An arginine on a loop stood at the edge of this site, with both acidic and basic binder side chains gathered around it. It belonged to the target, arginine decarboxylase from Alteromonas (possibly just one domain of the enzyme), and the binder was a helical miniprotein of 94 residues.

Target sequence: MLVVPYHIEQFKNCILVTLRGDWDMATNIRYLGELSDCLKRRSGKPFHLIVDMRSWQDPKSDSNMRMKSTIRLDRRNQLSELWLEDENSDTGHIVENFFADVSFPLDRTQSLTEFFSLCETKAEPLVVEYIKSWVAQNS

Starting binder: SKLQKKIIKEVLEFLKELLEVFEKAFADEPSFDKEAFLKEVKEELAEDDEDDDDIVIEILEKIYDEIKDKVSINREVIKIIVNMVRNLIKEYKQ

The predicted pose of the binder on its target:
Amino acid sequence: MLVVPYHIEQFKNCILVTLRGDWDMATNIRYLGELSDCLKRRSGKPFHLIVDMRSWQDPKSDSNMRMKSTIRLDRRNQLSELWLEDENSDTGHIVENFFADVSFPLDRTQSLTEFFSLCETKAEPLVVEYIKSWVAQNS
Amino acid sequence: SKLQKKIIKEVLEFLKELLEVFEKAFADEPSFDKEAFLKEVKEELAEDDEDDDDIVIEILEKIYDEIKDKVSINREVIKIIVNMVRNLIKEYKQ
């Protein structure tokens, strides 16, 4: 089937996101809209956001950053965010512009071992096993 | 008002940068007419009990009139524009 630029799913109190490919602004708008709707449907229930962004590139343009700043994500009940990156990830601009003042921890790692260890600090063993299977299915 | 005109100008200048992006993202989606647009705006504003809803609605009505023939206006475009206006109002209040 086609290469999918993003996928969002939920399991228990975790939202699991895959991001893939070289994005443009149109893909960003569609993704952030879908993520925003997902967060709103949580209806205030606490959640961890777990992102597998290996092989993903976000545009660095000022226009993209300015557009993203107009999109509201309801993070009031977000407990943490965790990113699985790879050696080619270039996400410093996202951290600098959108995560400097958040009230929850953001963890970033390129190590699967460390990624799963961090998941163990956030979720119950059943959820961690789900996440391991999910990562194994992600290309 | 002077504030409203300034906000409208800033939003329209930014929207010029985004019209092609919105077309690429949402070209195949139906466009809201003015009544549906204002209804959706009111639903977005109801989530935050802010005192400035009337000002926001006035501004967005004028923005709609300026862009309705240039881009398909769906729910996601509306959310972005509402947030542009709300962010600018907060910025000028501070």

That arginine was R72. The binder's first helix lay across the target's M25, A26, I29 and M67, its fourth ran past D37, T70 and R72, and its second reached K40. Every structure and outcome here came from a prediction model, so the effects on binding are informed guesses, not measurements. Each trial altered the current lead, the best design up to that point.

Trial 1 made K24W+A25L in the first helix. Both original residues rested on the target's A26, and K24 also formed a salt bridge with its D24. The pair was predicted to weaken binding sharply. The model could not place the variant with confidence, perhaps because a charge pair was gone and two bulky groups were crowding a close fit.

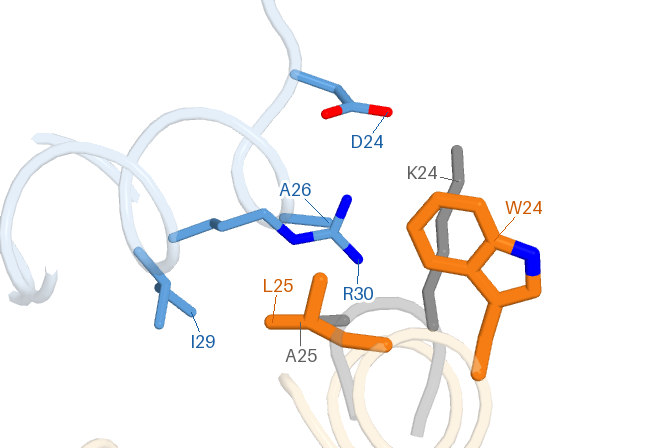
K24W+A25L near target D24, A26, I29 and R30, with old side chains in gray, new ones in orange and target residues in blue. In every panel, a dashed line is a polar contact in that particular model; only those that persist from model to model count as bonds in the text.

Trial 2 tried E44R+E47L in the second helix, where E44 grazed the target's K40 and E47 formed a salt bridge with it. This came out far behind in the prediction. R44 paired with target D37 and L47 touched D37 and R41, but the binder shifted, losing the bridges from its D48 to R72 and its K79 to D37. The new charge pair apparently did not repay the old ones.

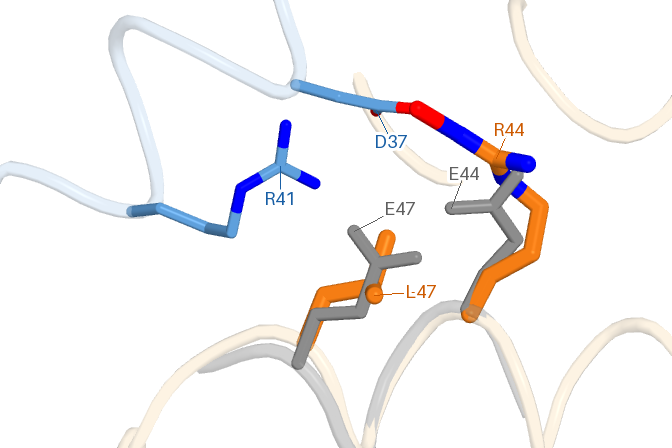
E44R+E47L near target D37 and R41, with the old binder laid onto the new pose.

In trial 3, V21Q+K24Y replaced a valine lying against target M25 and A26, along with the lysine paired with D24. By the score it was greatly inferior. No reliable pose emerged. A polar amide may have suited that greasy patch poorly, and tyrosine could not supply the lysine's charge.

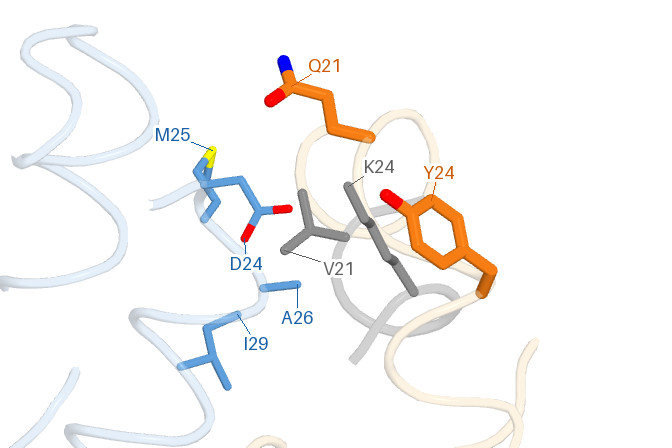
V21Q+K24Y near target D24, M25, A26 and I29, with the variant laid onto the earlier pose.

Trial 4 was E17Y+A25W. E17 had a hydrogen bond to target S63 and a salt bridge to R66, while A25 sat against A26. Predicted binding weakened greatly, and the pose was again uncertain. Tryptophan may have been too large for the alanine's place, though the missing charge could also have mattered.

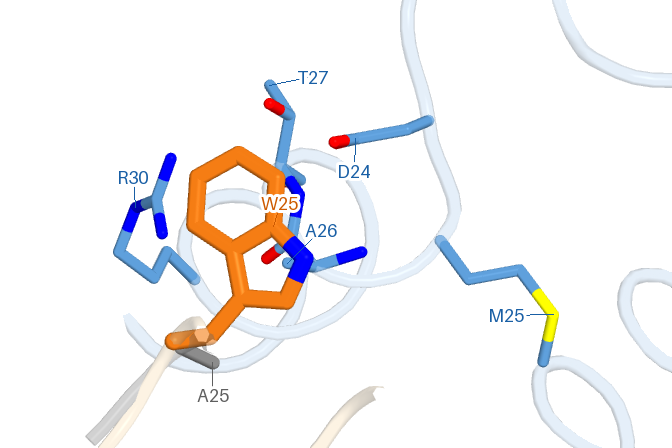
A25W near target D24, M25, A26 and R30, with the variant laid onto the earlier pose.

Trial 5 combined E47M+K79R. E47 paired with target K40, and K79, in the fourth helix, paired with D37 while lying near K40's like charge. The variant came out behind in the prediction. R79 reproduced the lysine's contacts, whereas M47 touched K40 without a salt bridge, making the lost acid the likelier cost.

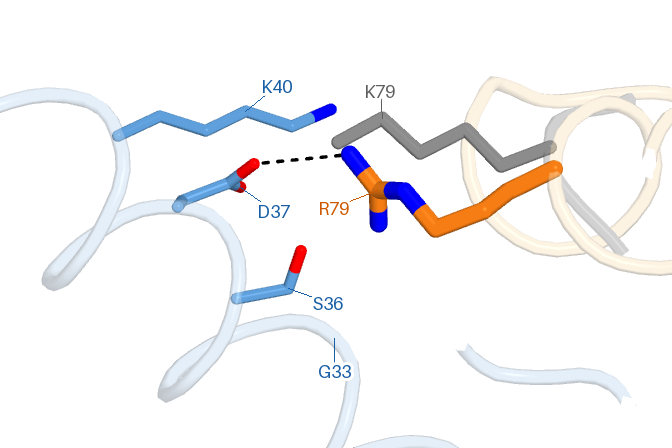
K79R beside target G33, S36, D37 and K40.

Trial 6, F22Y+E47Q, changed a phenylalanine resting on target I29 and the glutamate paired with K40. It proved far inferior by the score, with no dependable placement. Both substitutions roughly preserved shape, so the trouble may have been a hydroxyl in a hydrophobic contact, the neutralized charge, or both.

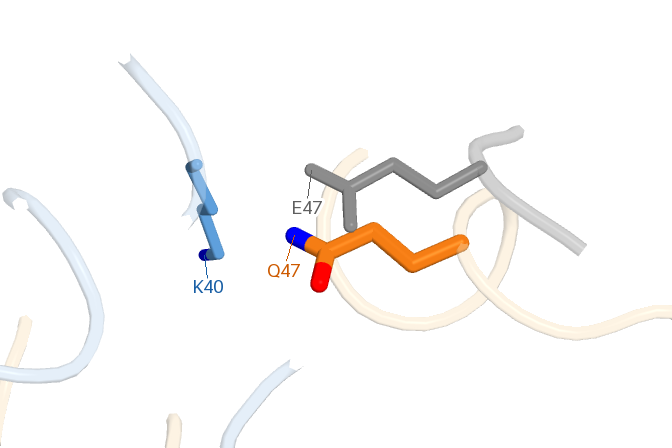
E47Q beside target K40.

Trial 7 put I80L+N83Y into the fourth helix. I80 leaned on target I29, and N83 hydrogen-bonded to both R72 and the backbone of T70. The model predicted much weaker binding and settled on no convincing pose. Tyrosine probably could not reproduce the short amide's bonds, and leucine's different branching may have added to the problem.

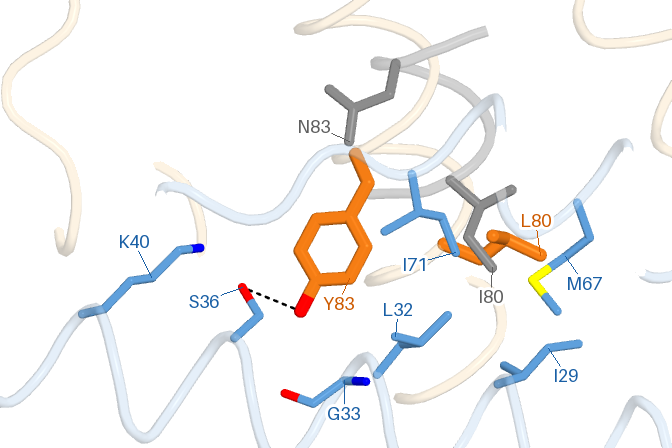
I80L+N83Y near target I29, L32, G33, S36, K40, M67 and I71.

Trial 8 made V11T+K79R. V11 had no lasting contact with the target, and K79 was the partner of its D37. This design came out ahead in the prediction and became the current lead. T11 stayed off the interface, R79 kept the bridge, and binder A25 gained a contact with target R30. Those contacts hardly explained the gain, but arginine's presence in a winner pointed further to E47M as the liability in trial 5.

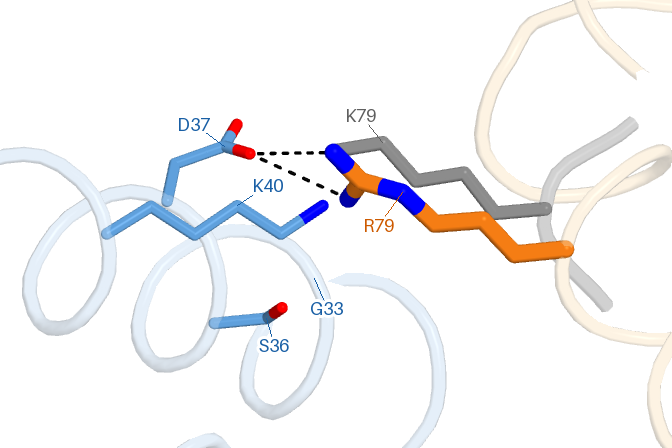
K79R with target G33, S36, D37 and K40 around it.

In trial 9, A25G+K90I removed a methyl group touching target A26 and R30, and a lysine close to the like-charged R72. The pair was predicted to weaken binding. G25 made a backbone hydrogen bond to R30 and I90 had no regular partner. Other first-helix contacts appeared, but binder K24 lost its hold on D24 and A26. Glycine may have unsettled that stretch of helix.

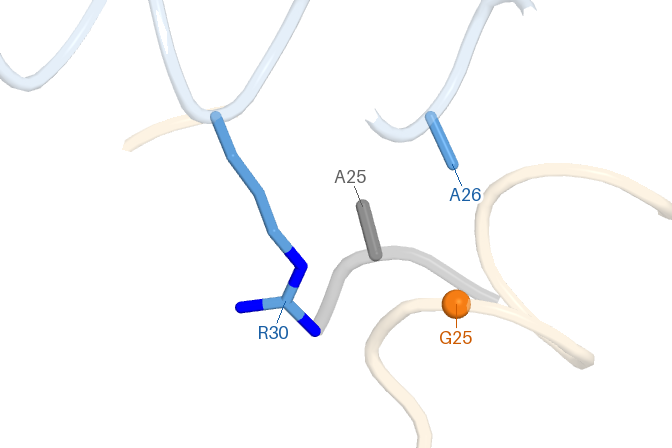
A25G near target A26 and R30.

Trial 10 was F22I+A25D+E44K, at residues that had touched target I29, the A26 and R30 pair, and (faintly) K40, respectively. It fell far behind in the prediction. I22 and K44 made no consistent contact, and the bridge from binder K24 to D24 disappeared. D25 still met A26 and R30 but brought a negative charge near target D24, so repulsion plausibly compounded the loss of the aromatic ring.

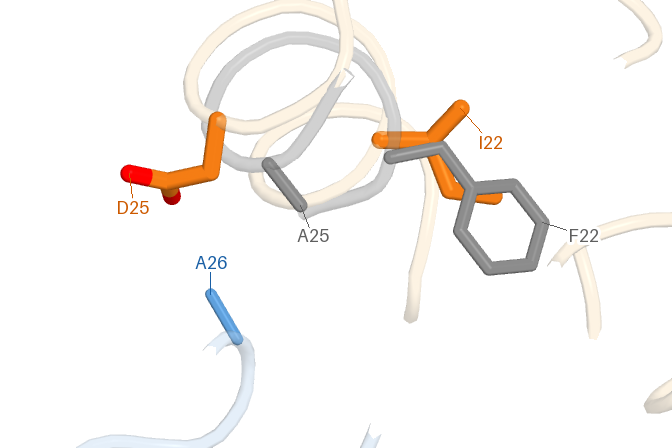
F22I+A25D near target A26, with the old binder laid onto the new pose.

Trial 11 tried D48E+E76T. D48, in a loop, formed a salt bridge with target R72, while E76, in the fourth helix, lay on G33 near the acidic D37. The result was superior by the score and took over as the current lead. E48 only brushed R72, and T76 kept the G33 contact without the charge. Binder V21 also reached I29, and R79 settled against K40. Relief of the repulsion with D37 seemed the best explanation, although neither substitution was tested alone.

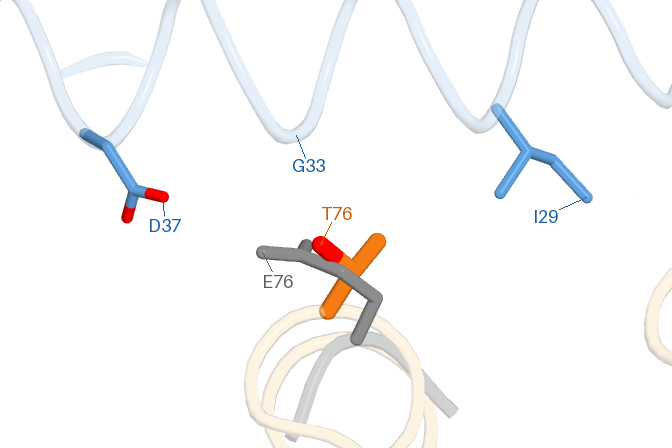
E76T near target I29, G33 and D37.

Trial 12 paired L18Q+A25F. L18 rested on target M67, and A25 on A26 and R30. Binding was predicted to weaken severely, and the model found no pose it trusted. As in trials 1 and 4, a large side chain at position 25 may have lacked room, though glutamine's share was unknown.

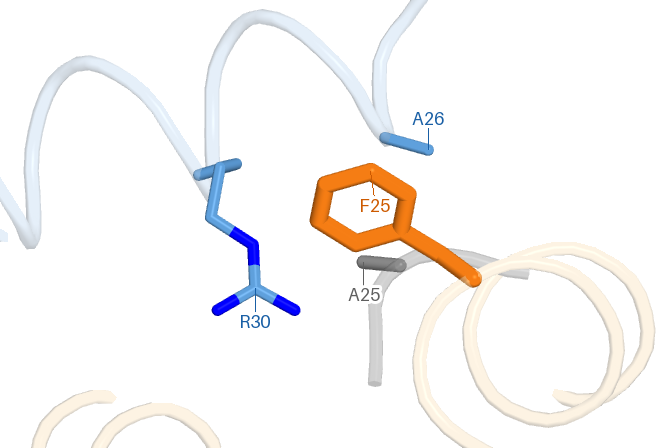
A25F near target A26 and R30.

Trial 13 made L18H+N87I, changing the same leucine on target M67 and a fourth-helix asparagine with no regular partner. This was predicted to strengthen binding, and it became the current lead. H18 touched both M25 and M67, while I87 just grazed S69. Binder F22 and I80 gained M67, and A25 took over from V21 on I29. A flat ring may have fitted well between the methionines, though I87 could have contributed too.

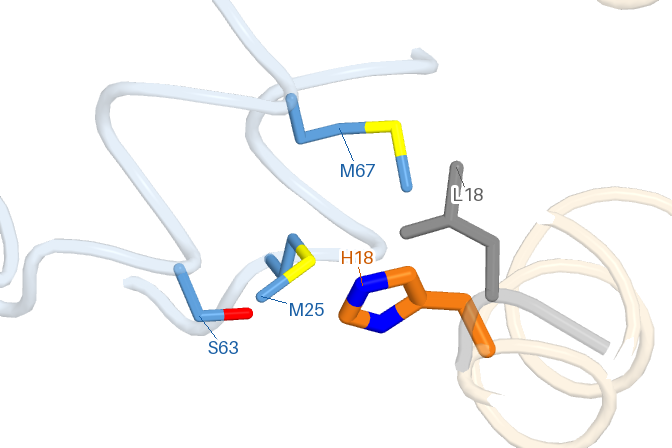
L18H among target M25, S63 and M67.

Trial 14 introduced F14L+N83I+R86H. F14 lay on target R66 and M67, N83 bonded to the T70 backbone, and R86 sat near R72's like charge. The trio came out far behind in the prediction. None of the new residues kept steady contact with the target. Losing the ring and the hydrogen bond presumably outweighed any relief from repulsion.

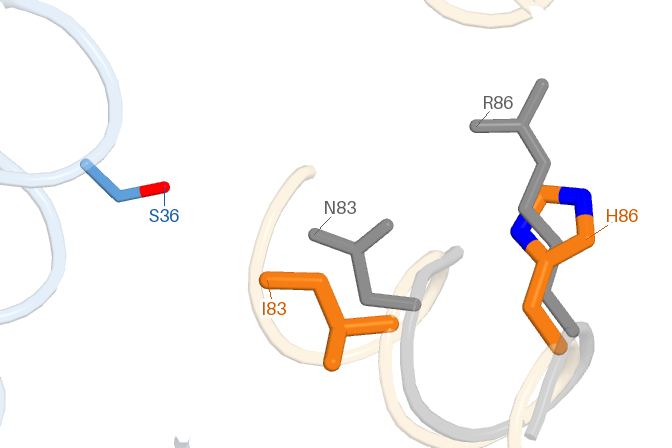
N83I+R86H near target S36, with the old binder laid onto the new pose.

In trial 15, K24R+N83W altered the binder's partners for target D24 and T70. It was inferior by the score. R24 kept the salt bridge and added a backbone hydrogen bond to R30. W83 touched T70 and R72 but bonded to the backbone of S69 instead of T70, and binder I80 lost M67. The large ring may have disturbed the fourth helix's fit.

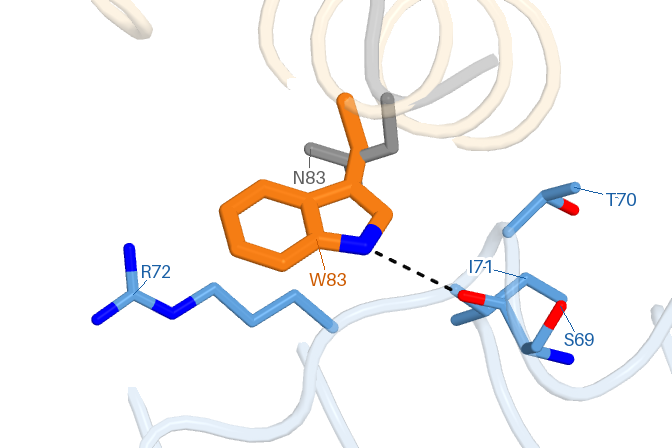
N83W beside target S69, T70, I71 and R72.

Trial 16 was K6E+V41A+D49P, in the first helix, the second helix and the following loop. None of these residues had a steady target contact. The design came out ahead in the prediction, becoming the current lead. The new residues made no steady contacts either, but binder E50 now paired with R72, and E47 traded its K40 bridge for one with R76, near the acidic D74. Proline may have reshaped the loop, though the cause was not isolated.

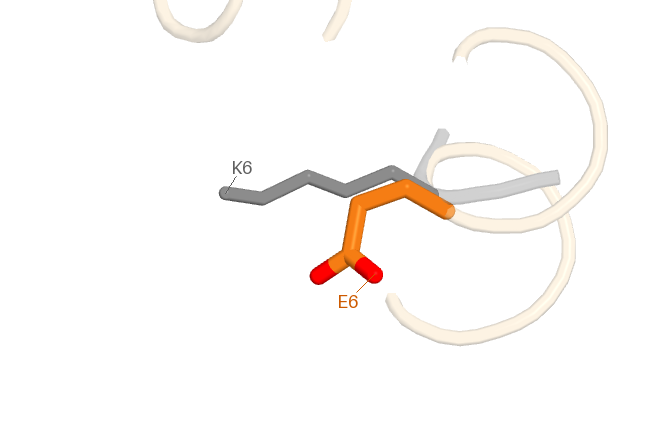
K6E, with no target residue close enough to be drawn.

Trial 17 tried F26V+E44D. F26 covered target I29 and R30, and E44 now formed a salt bridge with K40. Predicted binding weakened. D44 paired with both K40 and R72, but V26 no longer reached the target. Binder E47 and E50 lost their bridges, and R79 lost a hydrogen bond to the G33 backbone. The smaller side chains probably gave up more than they gained.

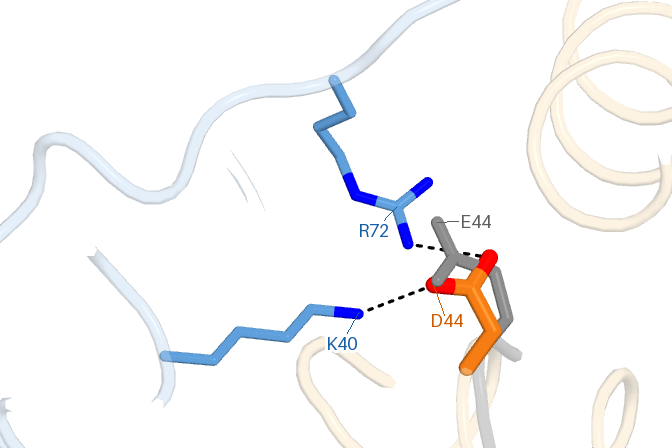
E44D beside target K40 and R72.

The best design was the one from trial 16, far ahead of the start in the prediction and with a confidently modelled interface. It carried K6E+V11T+L18H+V41A+D48E+D49P+E76T+K79R+N87I.

Final binder: SKLQKEIIKETLEFLKEHLEVFEKAFADEPSFDKEAFLKEAKEELAEEPEDDDDIVIEILEKIYDEIKDKVSINRTVIRIIVNMVRILIKEYKQ

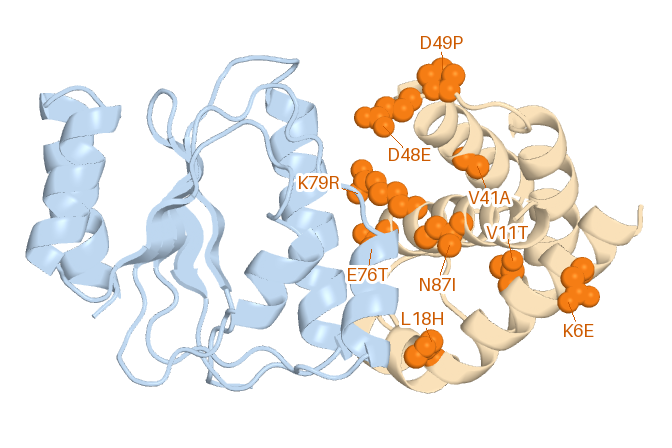
The final complex, with the target in pale blue, the binder in pale orange and side chains that differ from the start as orange spheres.

The predictions favored a close, largely hydrophobic fit over the target's M25, A26, I29 and M67. On the binder, that meant rings at F14, H18, F22 and F26, compact side chains at V21 and A25, and I80 and M84 from the fourth helix. The short amide of N83 supplied hydrogen bonds to target T70 and R72.

Around that center, they favored complementary charges: binder K24 for target D24, R79 for D37, E91 for R66, and the acids E44, E47, E48 and E50 for the basic patch of K40, R72 and R76. Beside target G33 and D37, the preferred design had a small neutral residue at position 76.

Since substitutions always came in groups, the warnings are inferences. The predictions argued against bulk, glycine or an acid at binder position 25, against aromatics at 24, and against replacing N83, neutralizing E47 or shrinking the interface phenylalanines. An added salt bridge did not look worthwhile when existing contacts were lost along with it.